# Reshaping a minibinder against a Prevotella polymerase V subunit

The starting design was a 92-residue minibinder, modelled with its second helix lying across the strands and loops of its target, the autoproteolytic subunit of translesion error-prone DNA polymerase V from an unclassified Prevotella. The target sequence may cover just one domain.

Target sequence: MKKQEVKSGLEFYPVEQNSQLRVNIVEAAKVHAGFPSPVQDAYMNPPIDLNQELVTHPATTFVVRVVGDSMIDEGIDSGDLLLVDRSLYPSQKDLTICMVNDEFCVKRIVQRGDKVFLKSGNRKYPPIEVTPLMNLTVWGVVTWVLKRKRQY

Starting binder: DEVKEKISKNLRKLLKEVPDLSTVTVKFTLVRKFKDDDGFTVRDFTVRAVLKDGGKTKTADVHLRFVDDPDDPDPYLLSAYLALGEIRAALQ

Every structure and binding effect here, however plausible, is a prediction and was never measured.

On binder helix 2, L77 and L78 hydrogen-bonded through their backbones to target Q111, Y81 lay over target V116 and V130 to P132, and R88 reached the target backbone at P132 and M134. Binder L14, E17, V18 and L84 also gathered around target P132. On the other side, binder R65 leaned on target Y89, and binder D72 hydrogen-bonded to target Q92.

Each mutant was built on the template, meaning the best design so far, and compared with it.

## The face of helix 2

What L14->I/L78->E/G85->A did to predicted binding was weaken it greatly. The mutant could not be placed on the target with confidence. Binder L14 had touched target P132, L78 had rested on target I109 and V110, and G85 had grazed target L136 and T137. A charge against those hydrophobic strand residues may have been costly, as may a methyl group at 85, but the effects could not be separated.

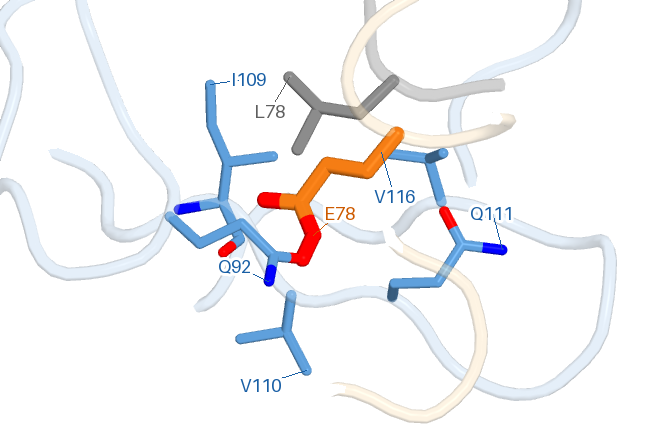
L78->E near target I109, V110 and Q111, with the old side chain gray, the new one orange and target residues blue. Each close-up shows one of several predicted models, with close polar atoms joined by dashes; the text goes by what most predictions agree on, which may be fewer bonds.

A quick pass on R65->Y/Y81->W suggested that it hurt binding badly. Again, no reliable pose emerged. Binder Y81 had covered target V116, V130, T131 and P132 and hydrogen-bonded to the V130 backbone. Tryptophan is bulkier and lacks the hydroxyl, so it may have fitted poorly, though the arginine beside target Y89 was replaced too.

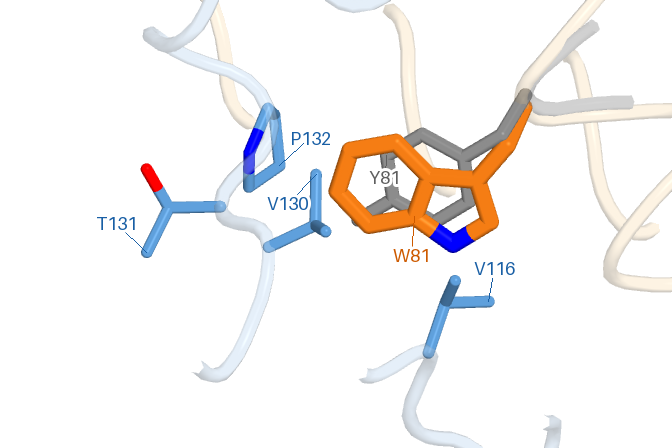
Y81->W beside target V116, V130, T131 and P132.

Predicted binding strength for Y76->H/L82->M/R88->S was far lower than for the template. Binder S88 hydrogen-bonded to target N135 but lost the arginine's bonds to the backbone of target P132 and M134. Binder M82 added target V138 to its contact with P90, while H76 gave up a faint touch on target Q111. The pose shifted and binder L77 lost its backbone bond to target Q111, so the gains may have come at the expense of the helix's seating.

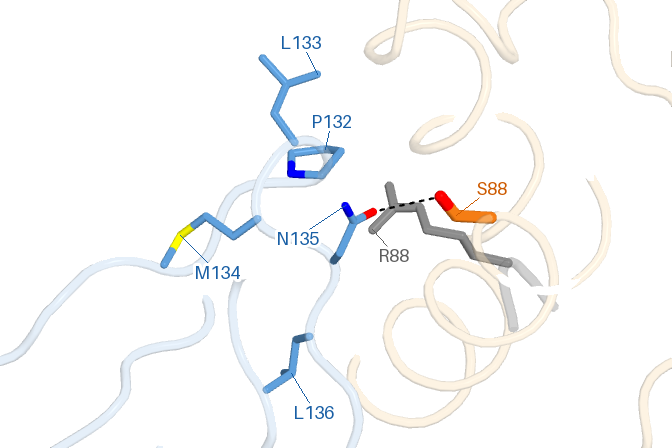
R88->S beside the target stretch from P132 to L136.

## Around target P132 and Y89

The thing to know about E17->D/L84->F is that it sharply weakened the modelled interaction. Both original binder residues had touched target P132, and the mutant had no dependable placement. Shortening one neighbor of the proline while enlarging another plausibly spoiled the fit.

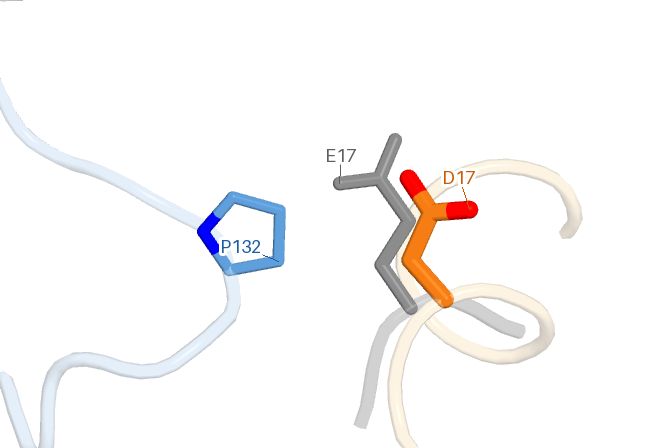
E17->D next to target P132.

R65->A/Y81->I came out as a likely much looser binder than the template. Binder A65 still touched target Y89. Binder I81 kept target V116 and V130 but lost T131, P132 and the hydrogen bond, and binder L77 lost its bond to target Q111. This suggested that hydrophobicity at 81 was not enough without tyrosine's reach, although A65 may have contributed.

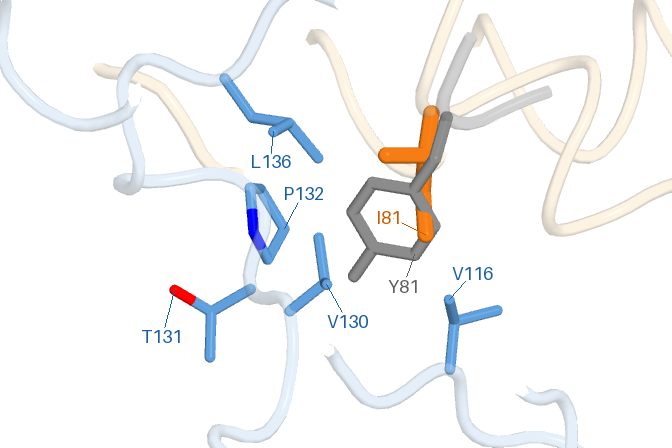
Y81->I among target V116, V130, T131, P132 and L136.

With E17->R/V18->N/L64->F introduced, the prediction was looser binding. Binder R17 stayed against target P132, N18 hydrogen-bonded to that proline's backbone and touched target L133, and F64 only skimmed target Y89, as the leucine had. New contacts formed with target Y89 and S91, but binder R65 left Y89, L77 lost its bond to target Q111, and L78 left target V110. Those losses perhaps outweighed the gains.

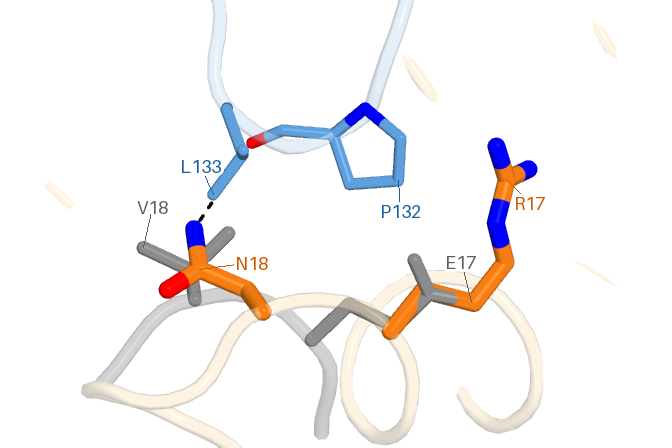
V18->N and E17->R beside target P132 and L133.

## The loop before helix 2 and the neighboring strand

What D72->W/L77->A/R88->Y did to computed binding was strengthen it. Binder D72 had met only target Q92 and K93. W72 spread across target P90 to Q92 and I109 to Q111, and hydrogen-bonded to the P90 backbone. Binder A77 kept only target D114, and Y88 kept only target N135. In the shifted pose, binder L78 left target I109 and V110, while D71 gained a backbone bond to target Q92 and V67 met target Y89.

A broad indole suits a surface mixing hydrophobic side chains with exposed backbone, so W72 was a plausible driver, though it was never tested alone. All three mutations were carried into the new template.

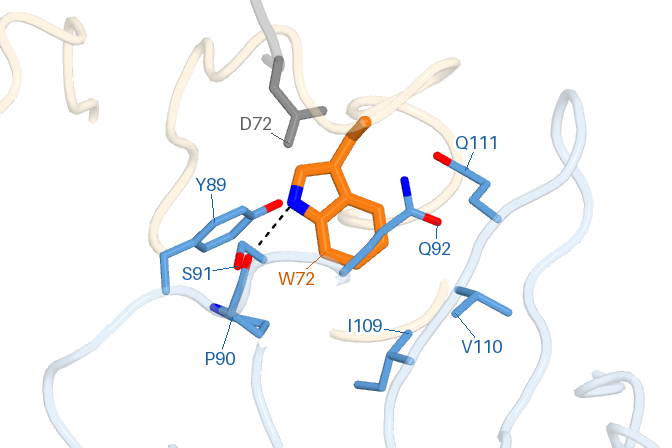
D72->W against target P90 to Q92 and I109 to Q111, with the old binder laid onto the new pose.

A first look at R65->N/F66->Y pointed to a large loss of predicted binding. The complex could not be modelled with confidence. Binder F66 had made no lasting target contact, whereas R65 had lain against target Y89. Arginine's long chain and flat, charged tip suit an aromatic ring, and asparagine may have been a poor substitute.

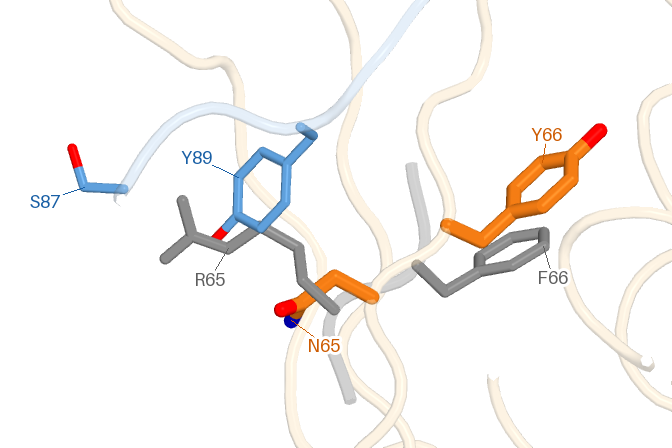
R65->N and F66->Y near target S87 and Y89.

Binding strength for R65->G/L84->F/E86->L was computed to be far below the template's. Binder G65 traded the contact with target Y89 for a backbone-to-backbone bond with target P90. Binder F84 stayed on target P132, and L86 met target P90, where the glutamate had brushed target T137 and V138. The pose moved, and binder V67 and D71 lost their holds on target Y89 and Q92. Losing the side chain at 65 may have unsettled this edge.

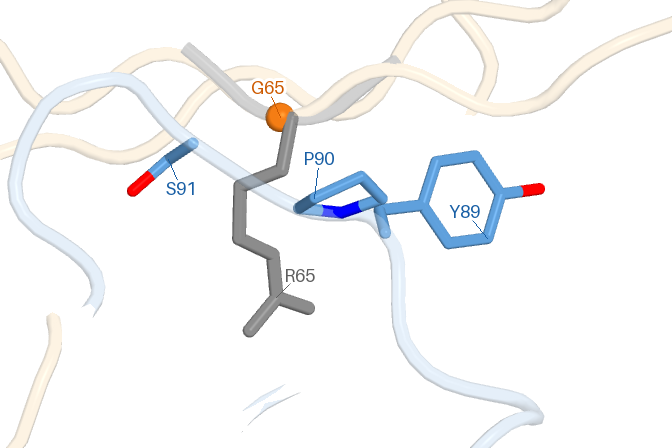
R65->G near target Y89, P90 and S91, with the old binder laid onto the new pose.

The main point about K27->E/P75->T is that it left the predicted interaction about where it was. Binder position 27 stayed clear of the target, and T75 only brushed target Y89 and Q111, much as the proline had brushed Q111. Binder D71 let go of target Q92 while L78 regained target I109 and its bond to Q111, possibly an even trade. The template was kept.

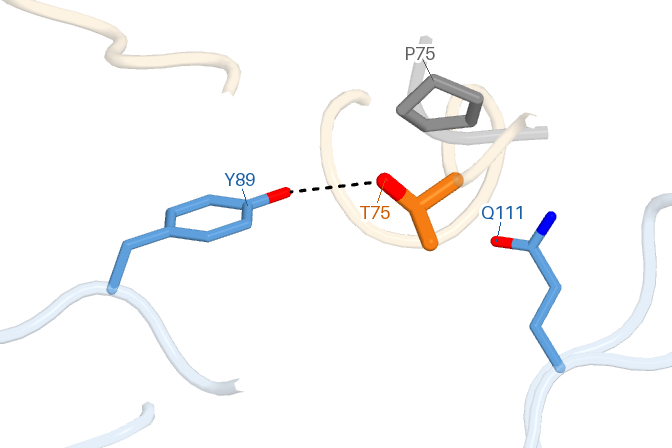
P75->T near target Y89 and Q111.

## The two ends of helix 2 and their surroundings

G85->R/Y88->F was predicted to be a much looser binder than the template. No trustworthy pose was found. Binder G85 had sat just off target N135 to T137, where an arginine would probably struggle for room. F88 also removed the hydroxyl from the ring that had rested on target N135.

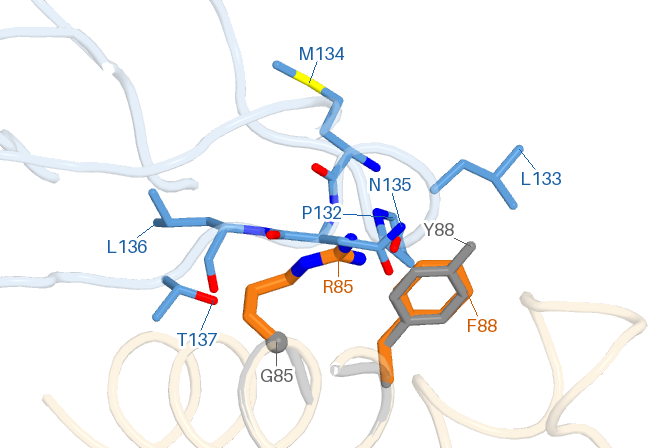
G85->R and Y88->F near target P132 to T137, with the mutant laid onto the earlier design's pose.

Introducing E17->A/D74->Q/G85->D gave far looser binding in the model. This mutant's placement was also uncertain. Binder E17 had touched target P132, and D74 had bonded through its backbone to target Q111 while sitting near the like-charged target D114. Glutamine should have eased that repulsion, but any benefit may have been swamped by putting a charged side chain into the close approach at 85.

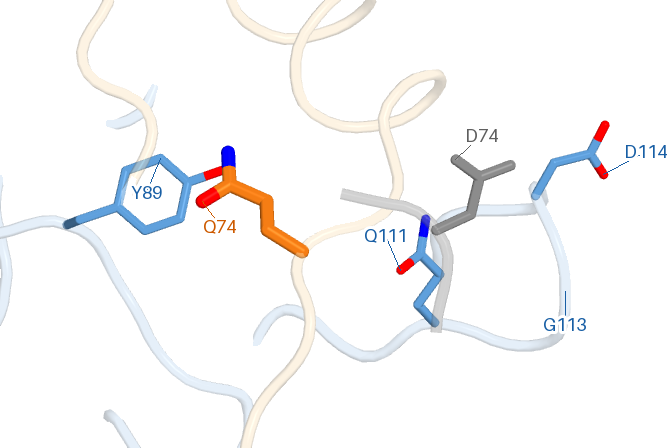
D74->Q near target Q111, G113 and D114, with the mutant laid onto the earlier design's pose.

What E17->A/H63->P did to predicted binding was improve it. Binder A17 touched target P132 as the glutamate had, and position 63 made no regular target contact before or after, so the contacts did not explain the gain. Alanine favors helices and proline restricts the backbone, so an effect on the binder's own shape was possible. Both mutations joined the template, and the result suggested that A17 had not been the main trouble in the previous mutant.

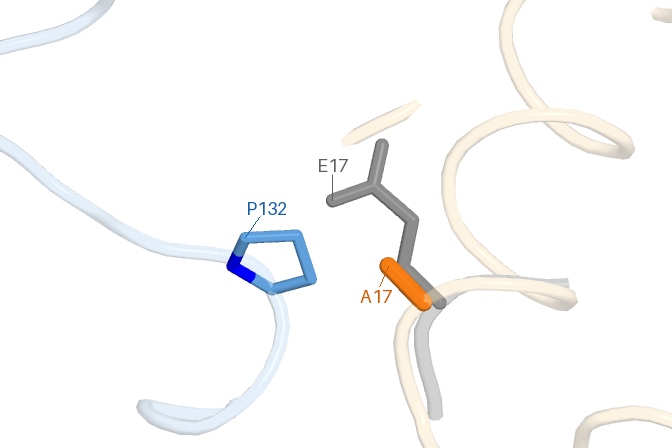
E17->A next to target P132.

A quick check of L64->V/Y76->K/A77->L indicated weaker predicted binding. Binder positions 64 and 76 stayed off the target, and the restored L77 added target V116 to its contact with D114. Helix 2 gained contacts with target Y89, but binder W72 lost target V110, and D71 lost a bond to the target Q92 backbone. Leucine at 77 may have suited the W72 arrangement less well than alanine, though it did not come alone.

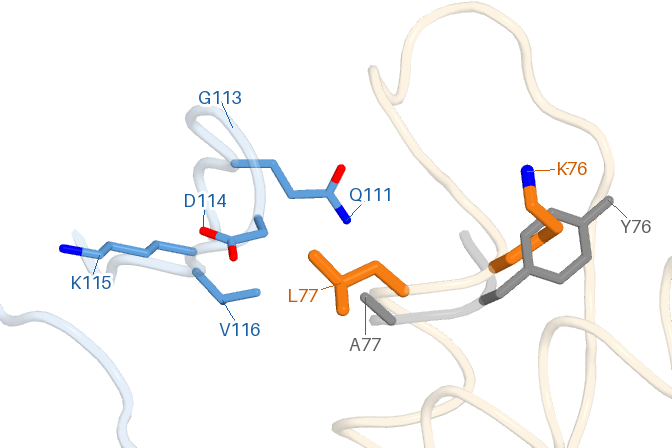
A77->L and Y76->K near target Q111 and G113 to V116.

Modelled binding strength for D74->K/L84->Y fell far below the template's. Binder K74 kept the backbone bond to target Q111 and removed the like-charge pairing, but no longer touched target D114. Binder Y84 added a hydrogen bond to the target P132 backbone. Yet the pose shifted, pulling binder V67 off target Y89 and breaking D71's bonds to target Q92. As with phenylalanine earlier, a ring at 84 may have been too bulky.

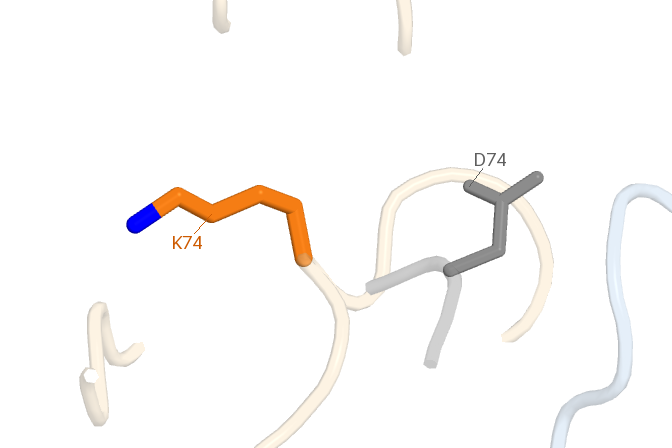
D74->K, with the old binder laid onto the new pose and no target residue close enough to be drawn.

When P63->N/G85->S was introduced, predicted binding became much looser. Binder position 63 still lay away from the target. Where glycine had only skimmed the surface, binder S85 hydrogen-bonded to target N135 and the L136 backbone. Binder L78 regained target I109 and Q111, but D71 lost its grip on target Q92. Even a small side chain at 85 may have nudged the helix, although losing the proline could also have mattered.

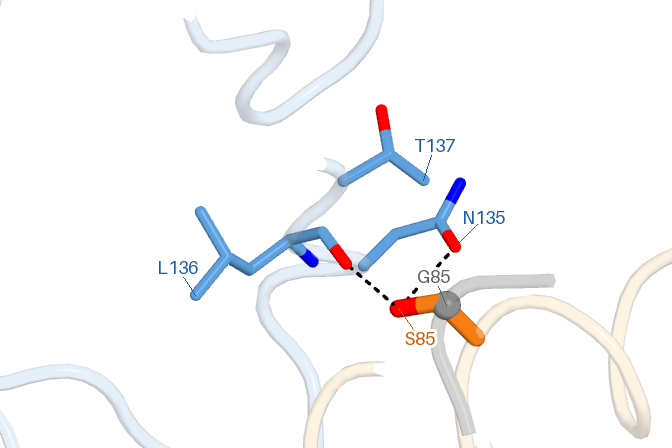
G85->S beside target N135, L136 and T137.

## What this target wants

The best design carried E17->A/H63->P/D72->W/L77->A/R88->Y. It was predicted to bind better than the start, with a confidently modelled interface.

Final binder: DEVKEKISKNLRKLLKAVPDLSTVTVKFTLVRKFKDDDGFTVRDFTVRAVLKDGGKTKTADVPLRFVDDPDWPDPYALSAYLALGEIYAALQ

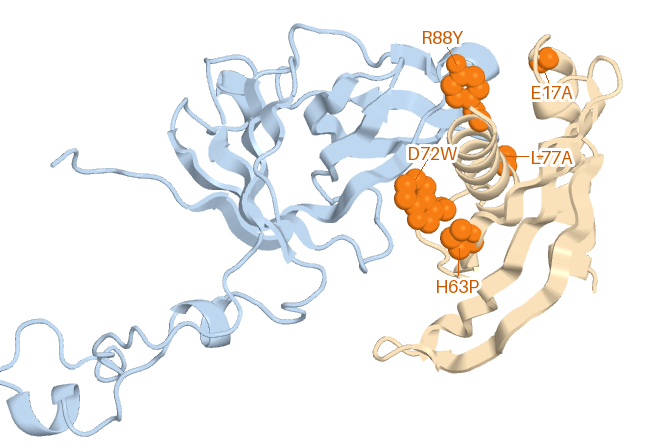
The whole final complex, with the target pale blue, the binder pale orange and side chains that differ from the start as orange spheres.

Mutations always came in groups, so preferences at single positions remain inferences. The predictions favor two aromatic anchors on the binder: tryptophan at 72, spanning target P90 to Q92 and I109 to Q111, and tyrosine at 81, covering target V116 and V130 to P132. In support, they favor binder R65 and V67 against target Y89, and backbone bonds from binder D71 and D74 to target Q92 and Q111.

Around target P132, the favored binder side chains are compact and nonpolar: A17, V18 and L84. Along helix 2, the best model has a small alanine at 77, leucines at 78 and 82 against target V116 and L136, and tyrosine at 88 against target N135. Binder P63 was part of an improvement despite lying off the interface.

The predictions argue against any side chain at binder position 85, rings at 84, and replacing R65 or Y81, since every mutant with such a change fared far worse. Extra hydrogen bonds and relief of the repulsion near target D114 did not rescue the mutants that had them. Local gains like these appear worth pursuing only when the binder stays seated across the whole site.